Side-chain requirements for a nanobody against ADP-ribosylation factor-like protein 2-binding protein

A helical surface that mixes nonpolar and charged side chains poses a chemical problem: a binder must cover the nonpolar groups without stripping water from nearby charges and leaving them unpaired. The site examined here, on ADP-ribosylation factor-like protein 2-binding protein from Entelegynae, was of this kind, with leucine, alanine and phenylalanine lying among lysine, glutamate and histidine.

Target sequence, possibly one domain of the protein: MATAEEDIVCISNNDCQFDTVIGYIEDIIIDPSFSKLQHNFMEKHYEKFEECEENKLEYINVFNAYTELIEKHIEASLLKRIPGFSMKEFLKDIANKQTELDGDVFDILVSFTDFISFKEMFLDYKAAKEGRTPDLSINCSKNG

Starting nanobody (VHH) sequence: EVQLVESGGGLVQAGGSLRLSCVASGIIDDDDNMAWYRQPPGNERDWVATIAPDGTYYADSVKGRFTVSRDNAKNTLYLQMNSLEPEDTATYYCWDYDDLIWGQGTLVTVSS

Predicted complex (target, then binder):
């Protein structure tokens, strides 16, 4: 009978379930399998991204693919510990409690829920692969 | 340029099994991220299963009945579907996260 919202919060003292989920996510993102999944995906797509303010339709397609891939990994891992867990409801809770997160968990969560943060992550990855610092150019629209 | 071609669909009675194949024109290996989706008649395309370097994932509605796998020597992704139900009736699509390409689909019809 549990609803997705109740499964996420599932309690008498609400906030303890939220903190527990965050702790599990910390465990998931520290595991080498997560970073291998993330970097494998970025390695295949980073060349598509250009340092400019214009956001091409192609970037949105990559964002949607990344979001689904990372979300399924995290949700599958959480479901092993929290039957009925809903990533959708959890992400709604994150939006309401955004001031309580920082560090690696925050960086990962915004990378698959906020397109601008996602794009910055890819541009940072691309710059590291190319040995330079990311920079945005007003003129990138000329490429397409 | 990668292309994906699904096959193996057909008409099957409830309780039966089918194995779908998705042949890629390019090379696939254990580092590739691929998935099966399905689109029931008149409905949105729904996620079914994903295979990635870290393992496989399944939608709740198919968990325990469907198995996704791949044969890298044949550049083929498989979906083994067991204990089929009429609700599994759909066009099944192969998806490649790495090339962002869909296959053309293969129709599965499960009769009661």
């Amino acid at each position: 009978m549990a609803t997705a919202e109740e499964d996420i919060v599932c309690i008498s003292n609400n906030d303890c379930q939220f903190d527990t989920v965050i702790g599990y996510i910390e465990d998931i993102i520290i595991d080498p399998s997560f970073s291998k999944l993330q970097h494998n995906f970025m390695e295949k797509h980073y060349e598509k991204f250009e340092e400019c303010e214009e956001n091409k339709l192609e970037y949105i397609n990559v964002f949607n693919a990344y979001t689904e891939l990372i979300e399924k990994h995290i949700e599958a891992s959480l479901l092993k510990r929290i039957p009925g867990f809903s990533m959708k409801e959890f992400l709604k809770d994150i939006a309401n409690k955004q001031t309580e997160l920082d560090g690696d968990v925050f960086d990962i969560l915004v990378s698959f829920t906020d397109f601008i943060s996602f794009k910055e992550m890819f541009l940072d990855y691309k710059a590291a692969k190319e040995g330079r610092t990311p920079d945005l150019s007003i003129n990138c629209s000329k490429n397409g | 340029e990668v292309q994906l071609v699904e096959s193996g669909g057909g008409l099957v009675q409830a309780g039966g099994s089918l194995r779908l194949s998705c042949v890629a024109s390019g090379i696939i290996d254990d580092d590739d991220n691929m998935a099966w989706y399905r689109q029931p008649p008149g409905n949105e395309r729904d996620w079914v299963a994903t295979i990635a370097p870290d393992g496989t994932y399944y939608a709740d509605s198919v968990k325990g009945r469907f198995t996704v796998s791949r044969d890298n020597a044949k550049n083929t992704l498989y979906l083994q579907m067991n204990s089929l139900e009429p609700e599994d009736t759909a066009t099944y699509y192969c998806w490649d996260y790495d090339d962002l390409i869909w296959g053309q689909g293969t129709l599965v019809t499960v009769s009661s």

All structures and binding effects described here were computed rather than measured. A script chose the mutations, and each step was built on, and compared with, the best design so far. Mutated residues always belong to the binder, and numbering runs sequentially along each chain rather than following an antibody scheme.

Step 1. Mutation of asparagine 33 to aspartate, in the first binding loop (CDR1), was predicted to be deleterious. Asn33 had hydrogen-bonded to target Asn40 and rested against target Leu69, whereas the variant could not be placed reliably. Aspartate has nearly the same shape, so the cost may have come from losing a hydrogen-bond donor or setting a charge beside leucine.

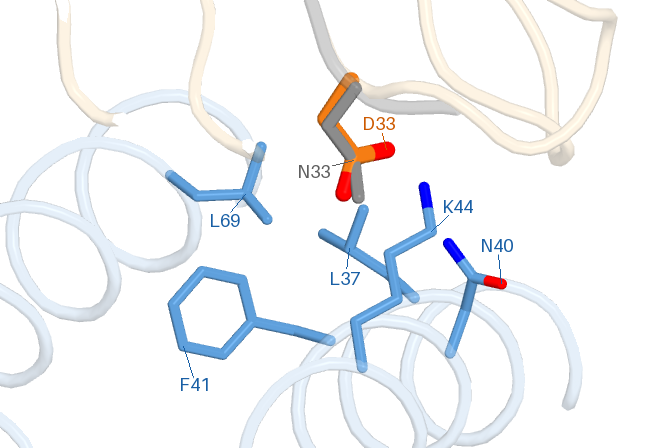
Asparagine 33 (gray) to aspartate (orange), with target Leu37, Asn40, Phe41, Lys44 and Leu69 in blue. Only one of the repeated predictions is pictured each time, with dashes for its possible hydrogen bonds; the description keeps to bonds found in a majority of the models.

Step 2. Changing asparagine 33 to tyrosine gave a far poorer predicted binder. No dependable model of the complex emerged, but the ring was plausibly too bulky for the space between target Asn40 and Leu69.

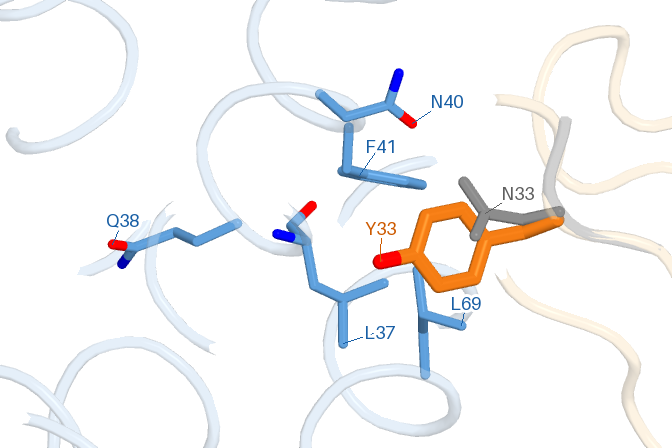
Asparagine 33 to tyrosine, overlaid on the earlier pose, near target Leu37, Asn40 and Leu69.

Step 3. Together, aspartate 31 to asparagine in CDR1, and tyrosine 97 to alanine and leucine 100 to glutamine in CDR3, were expected to hurt binding severely. Asp31 had made backbone hydrogen bonds with target Asn40 and Lys44. Tyr97 had covered target Ala65, Glu68 and Leu69, and Leu100 had met target His45, Asn61 and Val62. Reduced nonpolar packing was a reasonable explanation, although the new contacts were uncertain and no single mutation could be blamed.

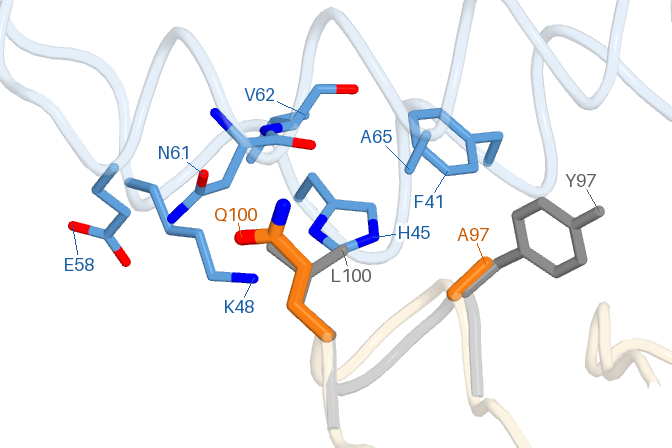
Leucine 100 to glutamine and tyrosine 97 to alanine, overlaid on the earlier pose, near target His45, Val62 and Ala65.

Step 4. Asparagine 33 to tyrosine, combined in CDR2 with proline 53 to leucine and tyrosine 57 to histidine, was predicted to diminish binding greatly. Pro53 had only grazed target Leu37 and Asn40, while Tyr57 had hydrogen-bonded to target His73 and lain against it and Ala76. The variant had no reliable binding mode. Since Tyr33 alone had been very damaging, little could be inferred about the other two mutations.

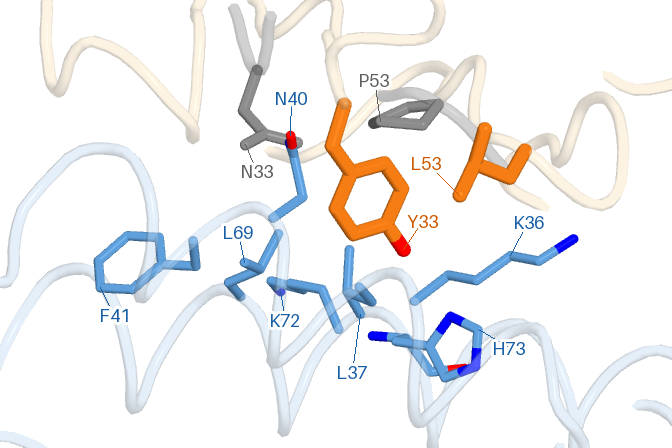
Asparagine 33 to tyrosine and proline 53 to leucine, near target Lys36, Leu37, Asn40 and Leu69.

Step 5. Leucine 100 to tyrosine was predicted to be strongly deleterious. Leucine had fitted against target His45, Asn61 and Val62, where a longer, rigid ring may have lacked room. The modelled complex was too uncertain to confirm this.

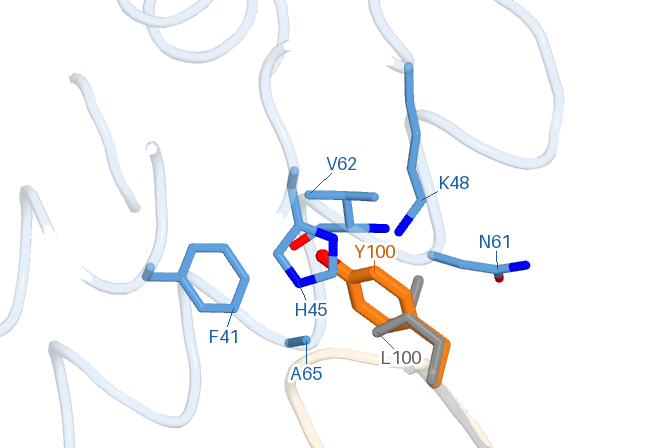
Leucine 100 to tyrosine, overlaid on the earlier pose, near target Phe41, His45, Asn61 and Val62.

Step 6. With leucine 100 changed to lysine, the nanobody was a much poorer predicted binder, again without a trustworthy placement. Lysine is flexible, so the likelier difficulty was bringing a charge into the space beside target Val62 that leucine had filled with hydrocarbon.

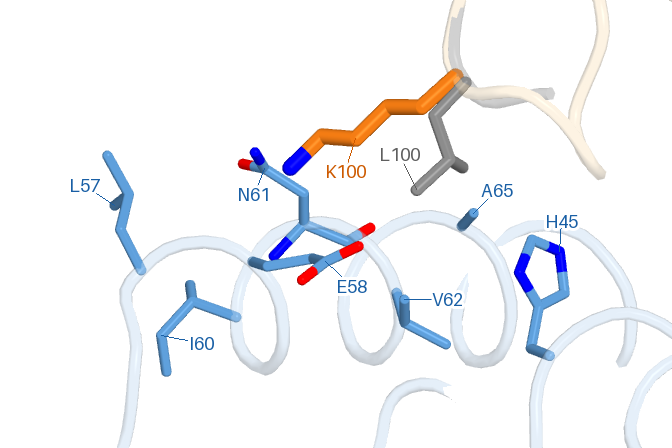
Leucine 100 to lysine, overlaid on the earlier pose, near target His45, Glu58, Asn61 and Val62.

Step 7. Asparagine 33 to leucine, aspartate 98 to glutamate and leucine 100 to tyrosine were jointly expected to hurt binding greatly. Asp98, in CDR3, had formed a salt bridge with target Lys44 and a backbone hydrogen bond with target His45. Glutamate keeps the charge at greater reach, but no credible pose showed whether the bridge survived. Tyr100, already unfavorable alone, could have explained the loss.

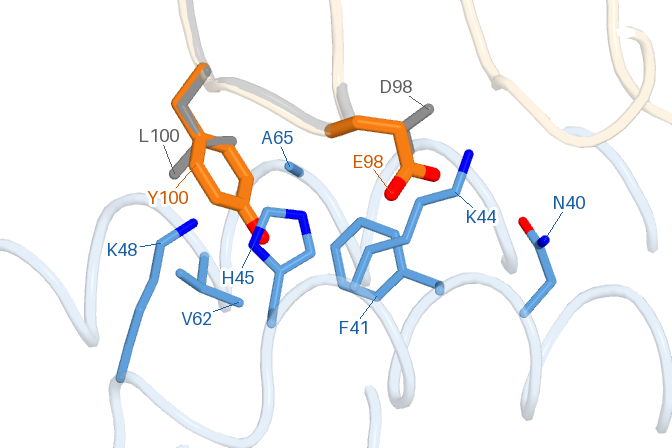
Leucine 100 to tyrosine and aspartate 98 to glutamate, overlaid on the earlier pose, near target Lys44, His45 and Val62.

Step 8. Alanine 52 to proline in CDR2, with tryptophan 95 to lysine and tyrosine 97 to tryptophan in CDR3, was predicted to diminish binding sharply. Ala52 and Trp95 had only brushed target Leu37 and Ala65, respectively, and the variant's contacts could not be established. A constrained backbone, a new charge or a larger ring against target Glu68 and Leu69 could each have contributed. The starting nanobody remained the best design so far.

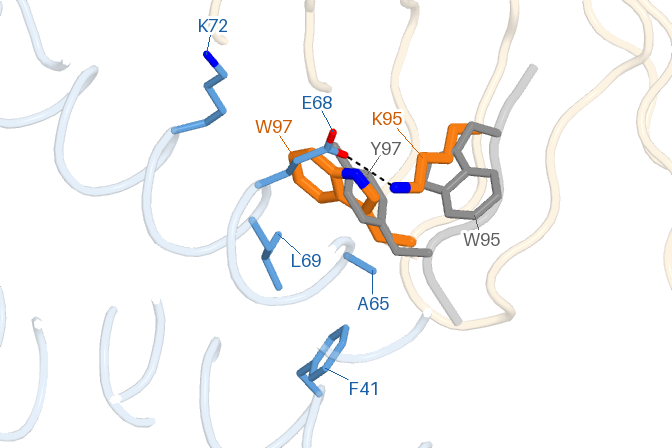
Tyrosine 97 to tryptophan and tryptophan 95 to lysine, near target Ala65, Glu68 and Leu69.

Step 9. Proline 53 to valine was predicted to boost binding greatly. Where proline had scarcely reached the target, valine packed against its Lys36, Leu37 and Asn40, and binder Asp54 also gained contact with Leu37. The branched side chain probably covered this helix more fully, perhaps aided by a freer loop backbone. Val53 was carried forward.

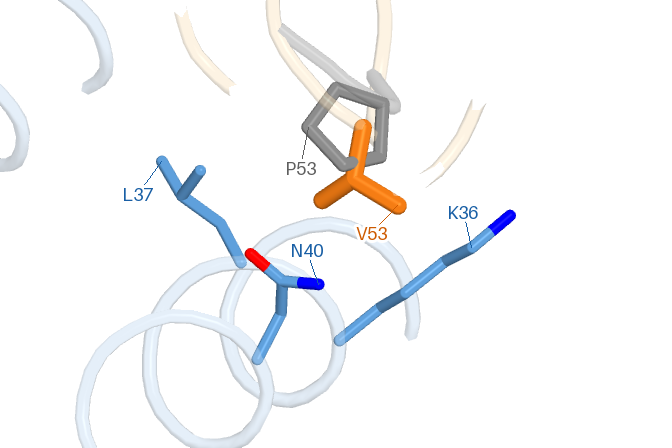
Proline 53 to valine, near target Lys36, Leu37 and Asn40.

Step 10. Asparagine 33 to methionine produced a far poorer predicted binder. Methionine kept contact with target Leu69 and added Leu37 and Phe41, but gave up the hydrogen bond to Asn40. Elsewhere, binder Asp54 and Tyr97 parted from target Leu37 and Ala65, respectively, and binder Asp98 lost its backbone bond to target His45. Extra local packing apparently came at the expense of the surrounding fit, and Asn33 stayed.

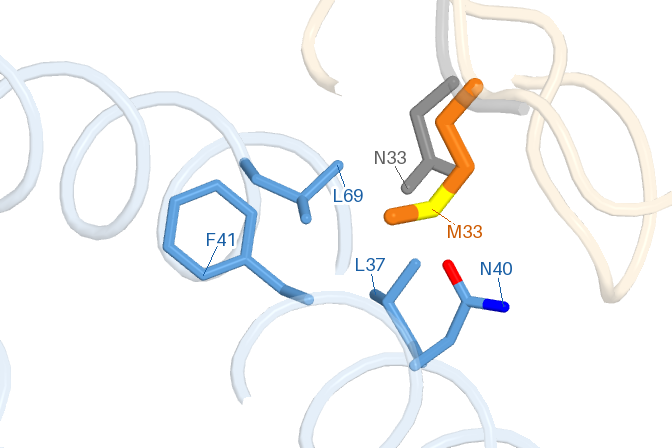
Asparagine 33 to methionine, near target Leu37, Asn40, Phe41 and Leu69.

Step 11. Tyrosine 97 to isoleucine was expected to hurt binding. Isoleucine still covered target Ala65, Glu68 and Leu69, and binder framework Tyr37 gained packing against Glu68. However, the backbone hydrogen bond from position 97 to target His45 disappeared, which may have outweighed that gain. The mutation was set aside.

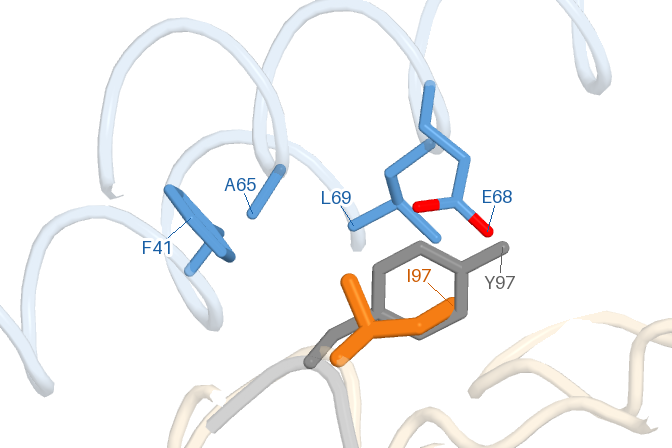
Tyrosine 97 to isoleucine, near target Phe41, Ala65, Glu68 and Leu69.

Step 12. The combination of aspartate 32 to alanine in CDR1, tyrosine 97 to glutamate and aspartate 98 to leucine was predicted to be highly deleterious. It removed both salt bridges to target Lys44 and put an acid at a position that had faced target Glu68. Either change might explain why no convincing complex was obtained, but their effects could not be separated.

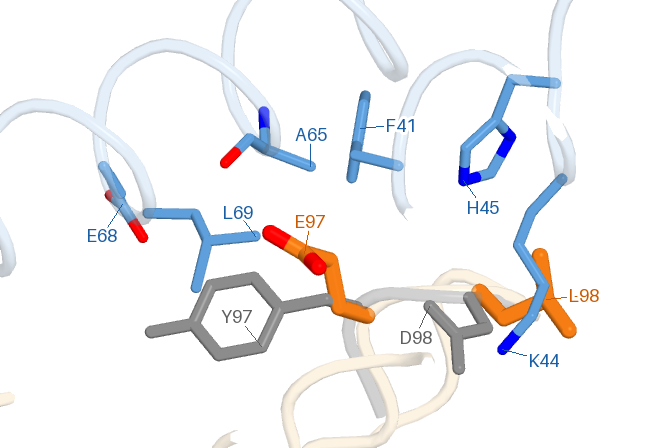
Tyrosine 97 to glutamate and aspartate 98 to leucine, overlaid on the earlier pose, near target Lys44, His45 and Glu68.

Step 13. Aspartate 54 to alanine in CDR2, tyrosine 57 to isoleucine and leucine 100 to isoleucine together gave a better predicted binder. Ala54 lay against target Ser33 and Leu37, Ile57 met target Lys72 and Ala76, and Ile100 added target Ala65 to leucine's contacts. Both CDR2 hydrogen bonds to target His73 were lost, as were the links from binder Tyr97 to target His45 and Ala65. Compact nonpolar packing seemingly compensated, although no one mutation could be credited. All three were carried forward.

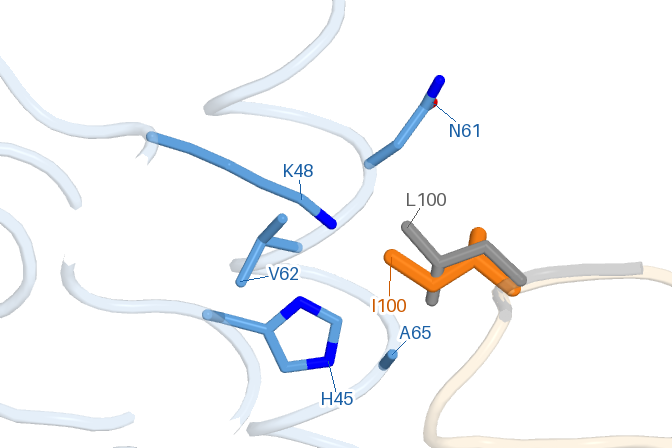
Leucine 100 to isoleucine, near target His45, Asn61, Val62 and Ala65.

Step 14. Tyrosine 97 to aspartate was predicted to diminish binding severely. The ring had still rested on target Glu68 and Leu69, and without it the nanobody could not be positioned with confidence. A carboxylate would probably repel the glutamate and offer the leucine little nonpolar surface.

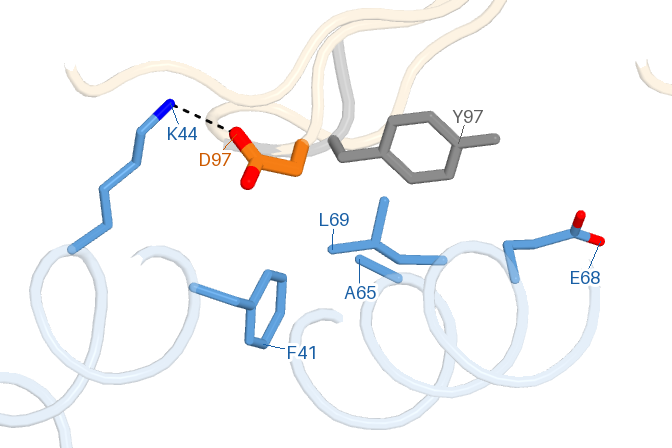
Tyrosine 97 to aspartate, near target Ala65, Glu68 and Leu69.

Step 15. Tyrosine 97 to isoleucine, repeated on the best design so far, was predicted to be beneficial. Isoleucine regained target Ala65 while keeping Glu68 and Leu69, and the nanobody shifted. Binder Trp47 and Thr50 gained hydrogen bonds to Glu68, and Thr50 also met target Lys72. In exchange, binder Asp31 lost its backbone bonds to target Asn40 and Lys44, and binder Asp32 its salt bridge. Unlike in step 11, position 97 had no bond to target His45 left to lose, which may explain the reversal. Ile97 was kept.

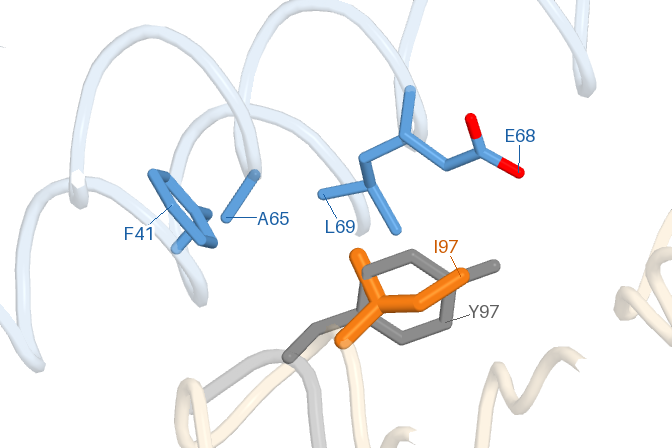
Tyrosine 97 to isoleucine, with target Phe41, Ala65, Glu68 and Leu69.

The best design overall came from step 15 and carried Val53, Ala54, Ile57, Ile97 and Ile100. It was a far better predicted binder than the starting nanobody, with a confidently modelled interface.

Final sequence: EVQLVESGGGLVQAGGSLRLSCVASGIIDDDDNMAWYRQPPGNERDWVATIAVAGTIYADSVKGRFTVSRDNAKNTLYLQMNSLEPEDTATYYCWDIDDIIWGQGTLVTVSS

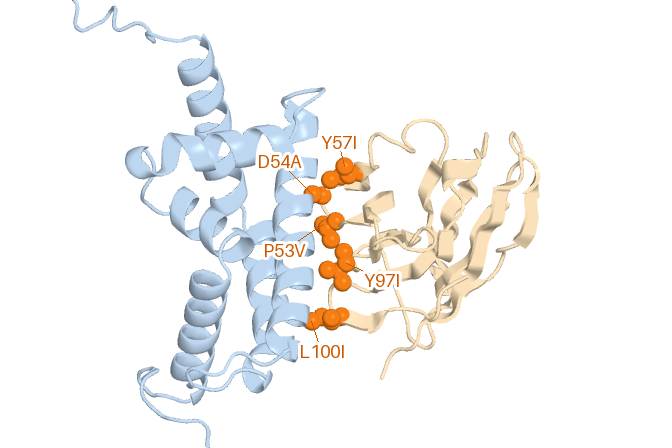
The final complex, with the target pale blue, the binder pale orange and the side chains that differ from the start as orange spheres.

The predictions favored compact aliphatic side chains supported by polar contacts. In CDR3, Ile97 covered target Ala65, Glu68 and Leu69 alongside binder Trp95, while Ile100 covered target Phe41, His45, Val62 and Ala65. In CDR2, Ile57 met target Lys72, Glu75 and Ala76, and Ala54 touched target His73 and made a backbone hydrogen bond with target Lys80. Valine was strongly favored over proline at position 53, although it was not among the final contacts. Among the polar interactions, binder Tyr37, Trp47 and Thr50 hydrogen-bonded to target Glu68, binder Asp98 kept its backbone bond to target His45, and binder Asp99 paired with target Lys44; none of these residues was tested alone.

The predictions also favored keeping the small, neutral Asn33 against target Leu69. They disfavored charge or bulk there, an acid at position 97, and tyrosine or lysine at position 100. Isoleucine at 97 was expected to help only after positions 54, 57 and 100 had changed, so that preference depended on the rest of the interface.